Q: What surface does this nanobody cover on its target, a DUF4145 domain-containing protein from Pseudomonadota?

Target: MGKLFRKQHTRGSEARRLLEAKEYRAAVIAAMTHLEAMLRERMQKSAWSDVRRPMSLRHLVDQAAEQGLIPISSKPEITNWAHIRNDVVHTQAEVTPKKAKAIVTGVERIIQERE

Starting nanobody: QVQLVESGGGLVQPGGSLRLSCAASRSLSDLGPMGWYRQAPGKERESVASHFVGGSTKYADSVKGRFTISRDNAKNTVYLQMNSLKPEDTAVYYCTTRLLYRGEPSWGQGTQVTVSS

Predicted complex (target, then binder):
Amino acid sequence: MGKLFRKQHTRGSEARRLLEAKEYRAAVIAAMTHLEAMLRERMQKSAWSDVRRPMSLRHLVDQAAEQGLIPISSKPEITNWAHIRNDVVHTQAEVTPKKAKAIVTGVERIIQERE
Amino acid sequence: QVQLVESGGGLVQPGGSLRLSCAASRSLSDLGPMGWYRQAPGKERESVASHFVGGSTKYADSVKGRFTISRDNAKNTVYLQMNSLKPEDTAVYYCTTRLLYRGEPSWGQGTQVTVSS
């Protein structure tokens, strides 16, 4: 395969790369960091957001749902992912492969723009 | 990817009323938040009224109690009822929205509202 053309293709998200490398704790951290950054960025581009001050992830999620950037039904799931990320960061908690994959995949779905 | 067309602007005396309409090229059920903004000459564009997903609304302090945002799903139209108009309300009014789960808003071309004696 042409290595230059495939180099761009293999630069998937950092969270996906870590998941494939079986770095499950790191994959969850990377996914949630990316999600938070994406929500903050889209909120700043929004006609409706006043994000001049830092917001907690919970406040970001509430605002994103109001603005139609994520489904309202996704709020509990994202809140749970945030709890898992916090446990991983603060307690050295293990993350099962299934849970890590679910979080990375769920974040990818939320970040991807609909056509 | 959604087209918005504003109408209903015009010249009105202080204390009068106007109803602005914003026709969307998509079903309102495909849209997220809906809002009205205005821009007076030499001023920055400012939020006037918003209708968020879930039904909550927000208004600029300068228009609270005088303006009402509403929607008609059957007509794919969003309205701004403007009562007790003041010269300070003179501006071009823009409708804006976005597709659900998208980051980029769409804007209409605007409709002029002039409040003058």

A: It covers two loops and the neighbouring helix ends, around target Ala47 and Trp48 and from Glu66 to Ile72, and reaches the C-terminal tail at Arg114. All three of its CDR loops take part, along with some framework. Numbering is sequential along each chain. The structures and binding effects described here are predicted by computation, not measured in a laboratory.

Q: What does Thr96Asn do in the binder's CDR3?

A: Thr96 rests against target Trp48. Predicted affinity is about unchanged, and threonine stays. Asparagine makes no steady contact, but binder Ser50 now meets Trp48, which may help compensate.

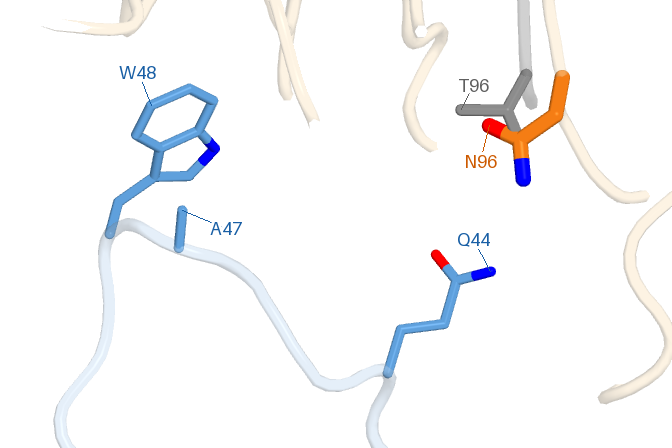
Thr96Asn near target Gln44, Ala47 and Trp48, with the old side chain gray, the new one orange and target residues blue. Here and below, any dashes link polar atoms that lie close in one sampled model; a bond that most other predictions lack is treated as absent in the text.

Q: And Pro33Ala in CDR1?

A: Pro33 lies against target Trp48 and Gln67. Predicted affinity rises, and this becomes the working design. Alanine keeps both contacts and adds a hydrogen bond between its backbone and that of Gln67, probably using the amide hydrogen that proline lacks.

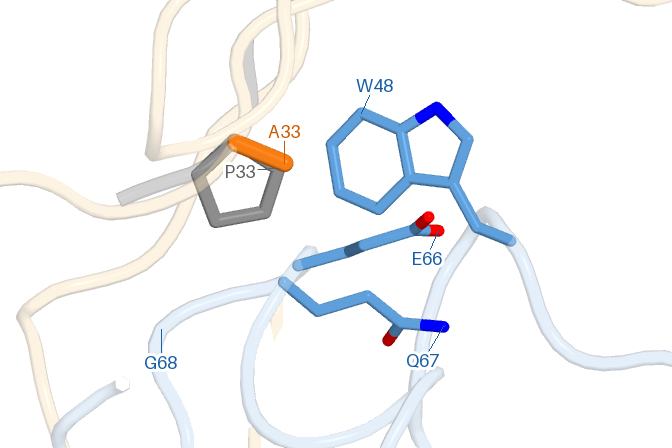
Pro33Ala with target Trp48, Glu66, Gln67 and Gly68.

Q: What about Tyr101Glu in CDR3?

A: Tyr101 contacts target Leu69, Ile70, Pro71 and Arg114, with backbone hydrogen bonds to Arg42 and Gly68. The change is predicted to weaken binding. Glutamate loses Arg42, Leu69 and Ile70, suggesting that a ring suits this largely nonpolar patch better than a charge.

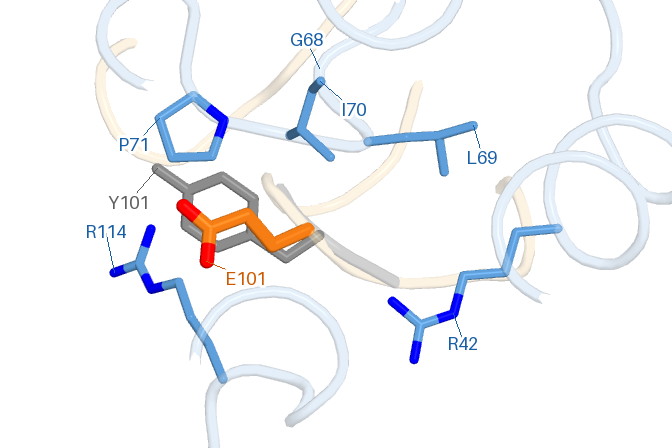
Tyr101Glu with target Arg42, Gly68 to Pro71, and Arg114.

Q: How does Gly54Ala fare in CDR2?

A: Gly54 only grazes target Ile72. Predicted affinity holds about level, so glycine stays. Alanine also just brushes Ile72, its methyl apparently adding little.

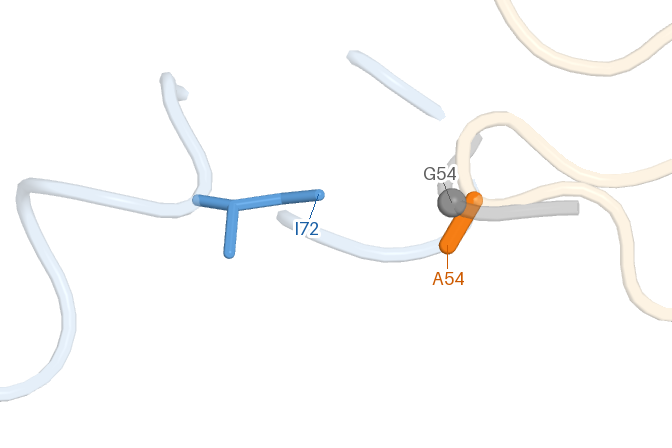
Gly54Ala beside target Ile72.

Q: What happens with Gly103Trp in CDR3?

A: Gly103 has faint contact with target Arg42, Lys45 and Leu69. Predicted affinity falls. Tryptophan leans on target Arg42 and hydrogen bonds to Glu113, but binder Tyr101 loses its bond to Arg42, so the bulk may displace the loop.

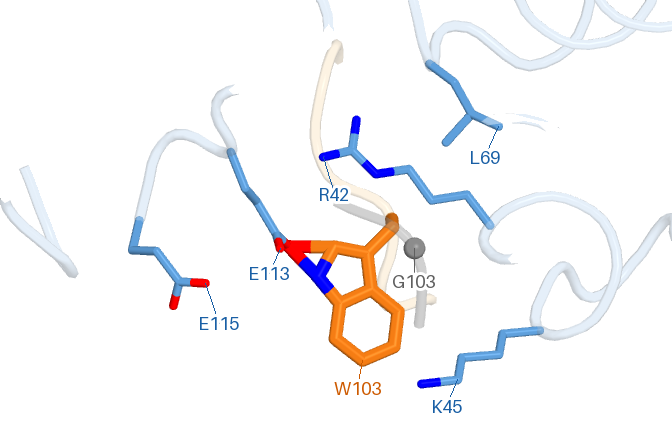
Gly103Trp among target Arg42, Lys45, Leu69, Glu113 and Glu115.

Q: And Arg98Leu, also in CDR3?

A: Arg98 lies against target Leu69. Predicted affinity decreases sharply. The nanobody can no longer be placed reliably, so there are no contacts to explain why.

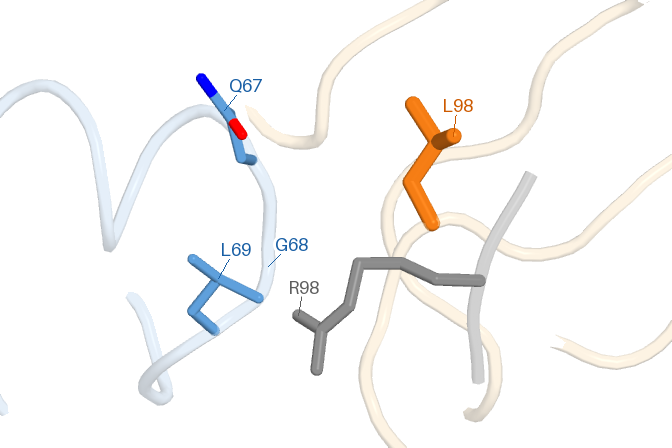
Arg98Leu with target Gln67, Gly68 and Leu69.

Q: What does Gly54Leu do?

A: It replaces the glycine that skims target Ile72, and is expected to reduce affinity. Leucine settles against Ile72 while binder Val53 loses that contact, so it seems to crowd out its neighbour.

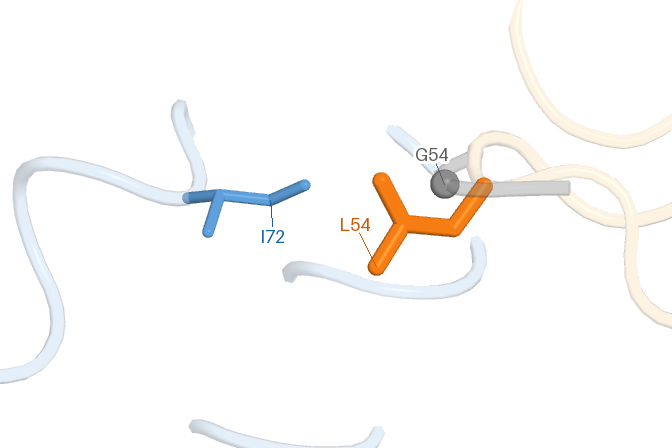
Gly54Leu beside target Ile72.

Q: How about Leu100Pro in CDR3?

A: Leu100 covers target Gly68. Predicted affinity falls steeply. Proline hardly reaches Gly68, and the salt bridge from binder Glu104 to target Lys45 disappears. Its constrained backbone probably reshapes the loop.

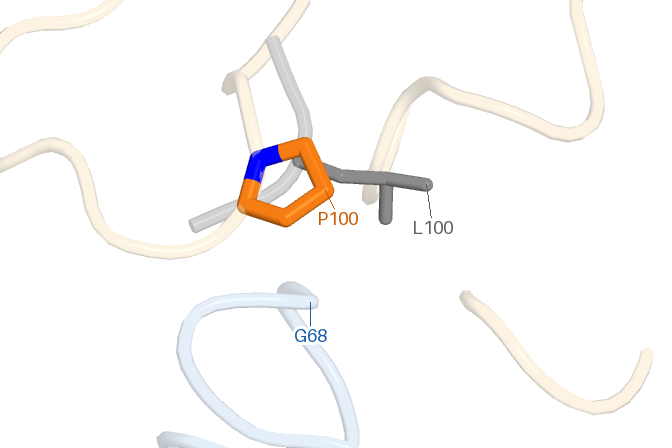
Leu100Pro beside target Gly68.

Q: What comes of Ala33Thr?

A: Ala33 touches target Trp48 and bonds to the Gln67 backbone. The change is predicted to weaken binding greatly. No dependable complex emerges; a side chain branching so near the backbone may not fit here.

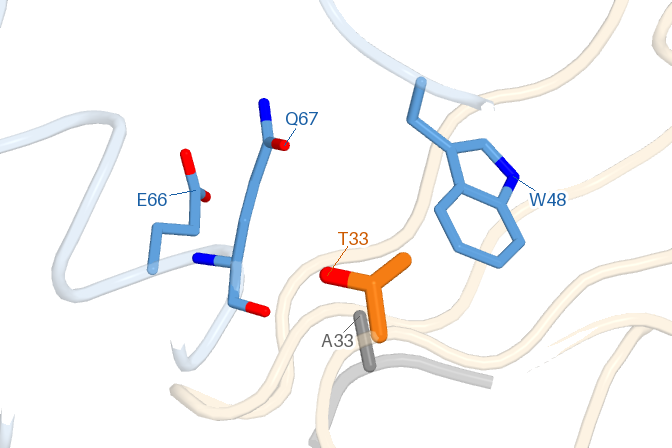
Ala33Thr with target Trp48, Glu66 and Gln67.

Q: And Asp30Ser in CDR1?

A: Asp30 has no lasting contact with the target. Predicted affinity increases, making Asp30Ser+Pro33Ala the working design. Serine only brushes target Glu115, but binder Leu99 and Leu100 now meet that residue, and binder Arg102 meets target Arg114. Removing a negative charge plausibly lets the target's acidic end approach.

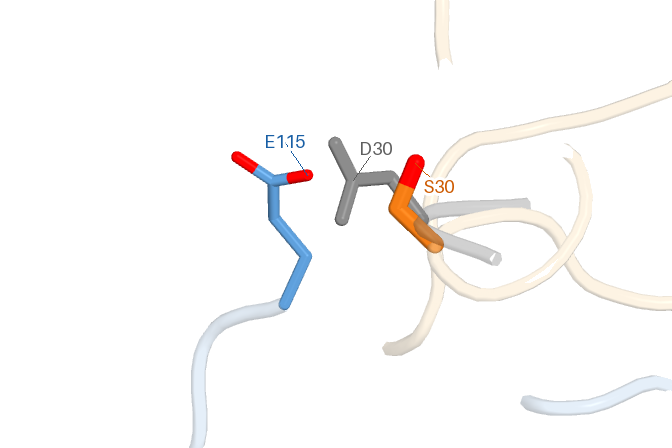
Asp30Ser near target Glu115.

Q: What about Arg98Glu?

A: Arg98 still contacts target Leu69. This change is expected to reduce affinity severely. With no trustworthy placement the cause is uncertain, though an acid may sit poorly near the target's backbone oxygens.

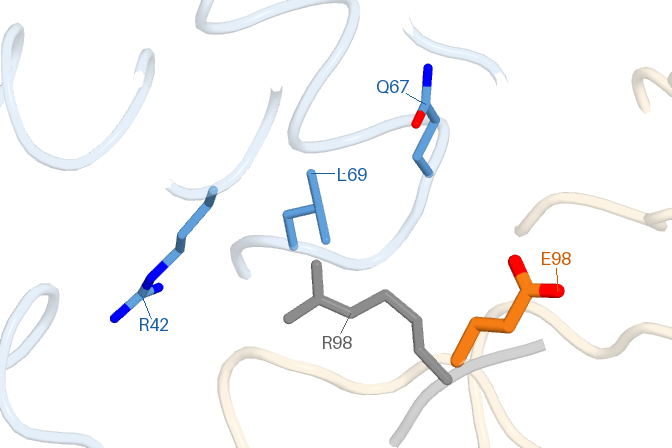
Arg98Glu with target Arg42, Gln67 and Leu69.

Q: How does Arg26Thr fare in CDR1?

A: In the working design, Arg26 forms a salt bridge with target Glu115. Predicted affinity decreases. Threonine finds no steady partner, and binder Leu99 and Leu100 also lose Glu115, suggesting that arginine helps hold the tail nearby.

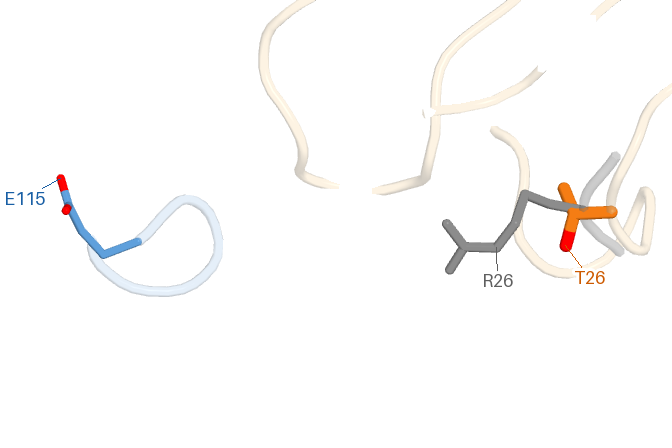
Arg26Thr near target Glu115.

Q: What does Gly103Gln do?

A: Gly103 now has no steady target contact. Predicted affinity falls a long way. Glutamine reaches target Arg42 and hydrogen bonds to Lys45, but binder Arg26, Leu100 and Tyr101 lose target Glu115, apparently a poor trade.

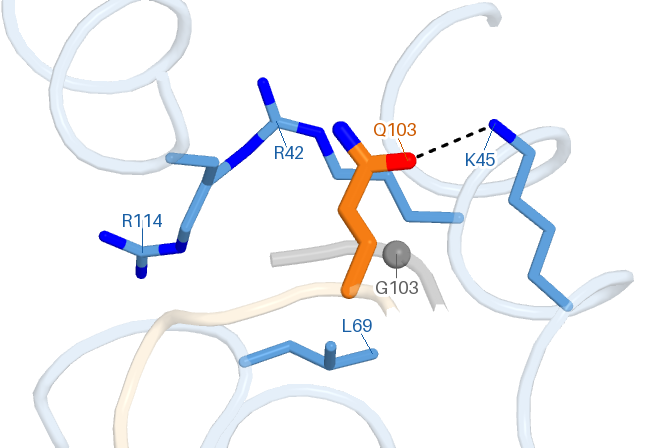
Gly103Gln among target Arg42, Lys45, Leu69 and Arg114.

Q: And Leu99Lys in CDR3?

A: Leu99 rests against target Glu115. Binding is predicted to weaken markedly. Lysine forms a salt bridge with Glu115, yet binder Leu100 and Arg102 lose their packing against the tail. An ion pair competing with water may not repay that loss.

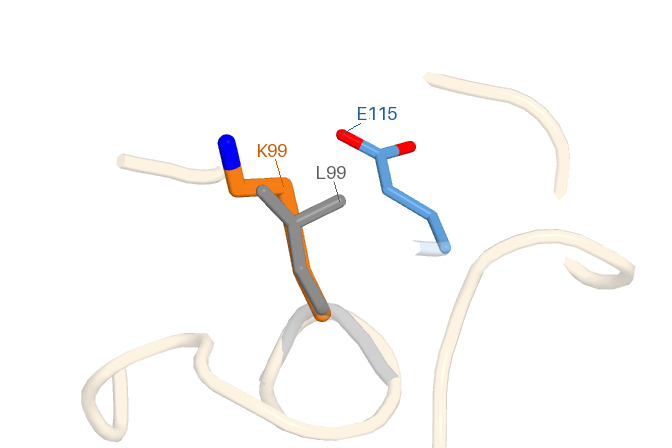
Leu99Lys beside target Glu115.

Q: What happens with Thr96Ala?

A: Thr96 still sits against target Trp48. There is a large decrease in predicted affinity. Alanine scarcely reaches target Ala47 and Trp48, and binder Ser50 loses Trp48 too. Ser50 gains that contact in the asparagine design, which may explain the difference, although the two designs also differ elsewhere.

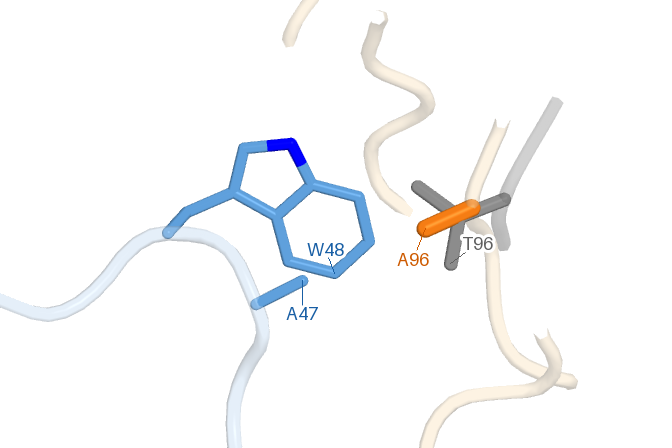
Thr96Ala with target Ala47 and Trp48.

Q: What does Gly54Leu do in the present working design?

A: Gly54 remains at the edge of target Ile72. Predicted affinity falls, this time sharply. Leucine again takes Ile72 from binder Val53, and binder Leu99 and Arg102 lose tail contacts, hinting that the whole nanobody shifts.

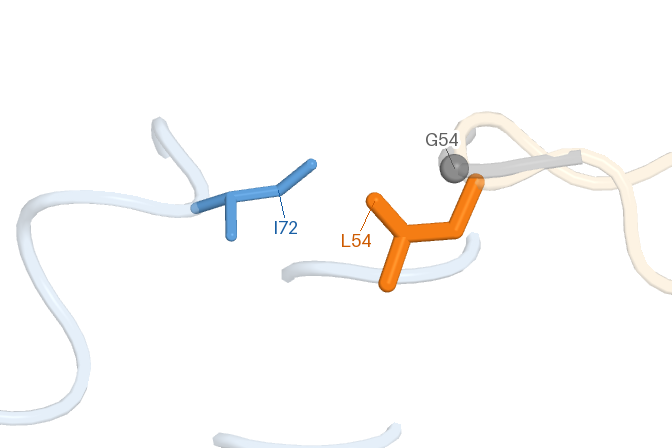
Gly54Leu next to target Ile72.

Q: How about Gly103Ser?

A: The glycine has no consistent target partner. The change is expected to reduce affinity. Serine meets target Arg42 and hydrogen bonds to Glu113, while binder Arg26, Leu99 and Leu100 lose target Glu115. Since even a small side chain costs, the loop may need glycine's backbone freedom.

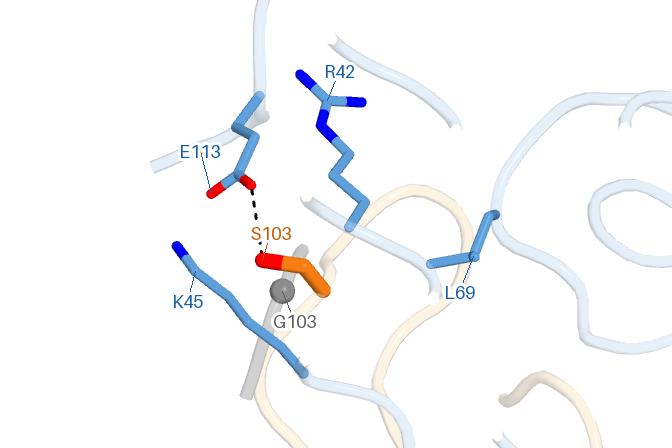
Gly103Ser among target Arg42, Lys45, Leu69 and Glu113.

Q: And Arg98His?

A: Arg98's steady partner is target Leu69. The change is predicted to strengthen binding and joins the working design. Histidine keeps Leu69, adds target Trp48 and Gln67, and hydrogen bonds to the Gln67 backbone. A compact ring that can donate a hydrogen bond offers what leucine and glutamate cannot, and seems to fit better than arginine. The gain comes despite binder Arg26 losing its salt bridge.

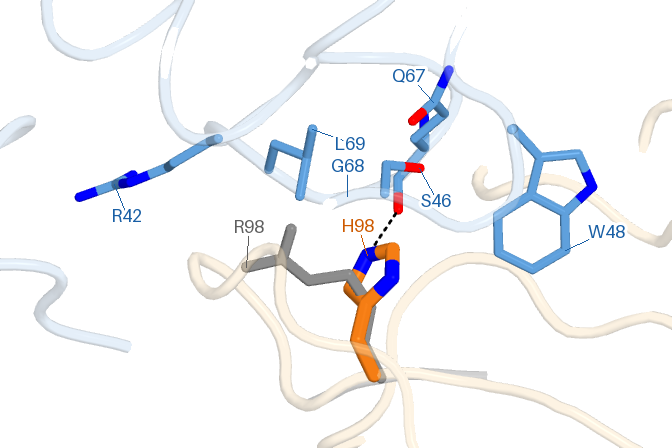
Arg98His with target Arg42, Ser46, Trp48 and Gln67 to Leu69.

Q: Which design comes out best overall?

A: Asp30Ser+Pro33Ala+Arg98His has far higher predicted affinity than the start, with a confidently modelled interface.

Its sequence: QVQLVESGGGLVQPGGSLRLSCAASRSLSSLGAMGWYRQAPGKERESVASHFVGGSTKYADSVKGRFTISRDNAKNTVYLQMNSLKPEDTAVYYCTTHLLYRGEPSWGQGTQVTVSS

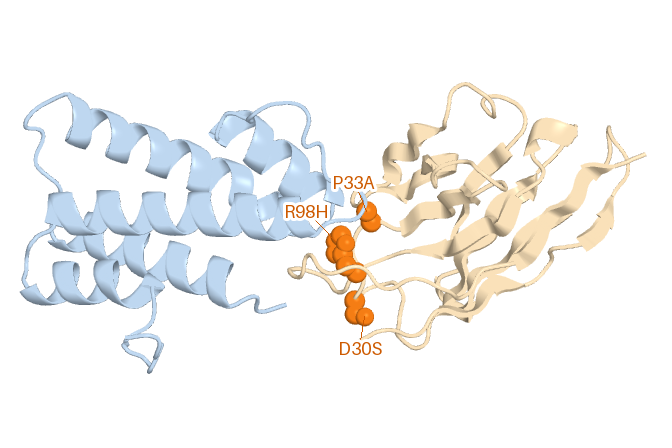
The final complex, with the target pale blue, the binder pale orange and the changed side chains as orange spheres.

Q: What does this target want from a binder?

A: The predictions favor a close fit around target Trp48 and Glu66 to Leu69, with a small alanine at binder position 33 and a polar ring, histidine, at 98. Binder Ser50, Phe52 and Thr96 also surround Trp48, while framework Tyr37 and Trp107 cover target Ala47. Binder Val53, Ala33 and Tyr101 bond backbone to backbone with target Glu66, Gln67 and Gly68 respectively, and the aromatic Tyr101 extends over target Ile70, Pro71 and the tail.

Near that tail, they favor neutral serine over aspartate at binder position 30, leucines at 99 and 100, and arginine at 26, at least alongside Arg98. They disfavor bulk at 54, replacing glycine at 103, threonine at 33, alanine at 96, proline at 100, leucine at 98 and glutamate at 98 or 101. A new hydrogen bond or salt bridge is no gain in itself, and has to be weighed against the contacts its neighbours lose.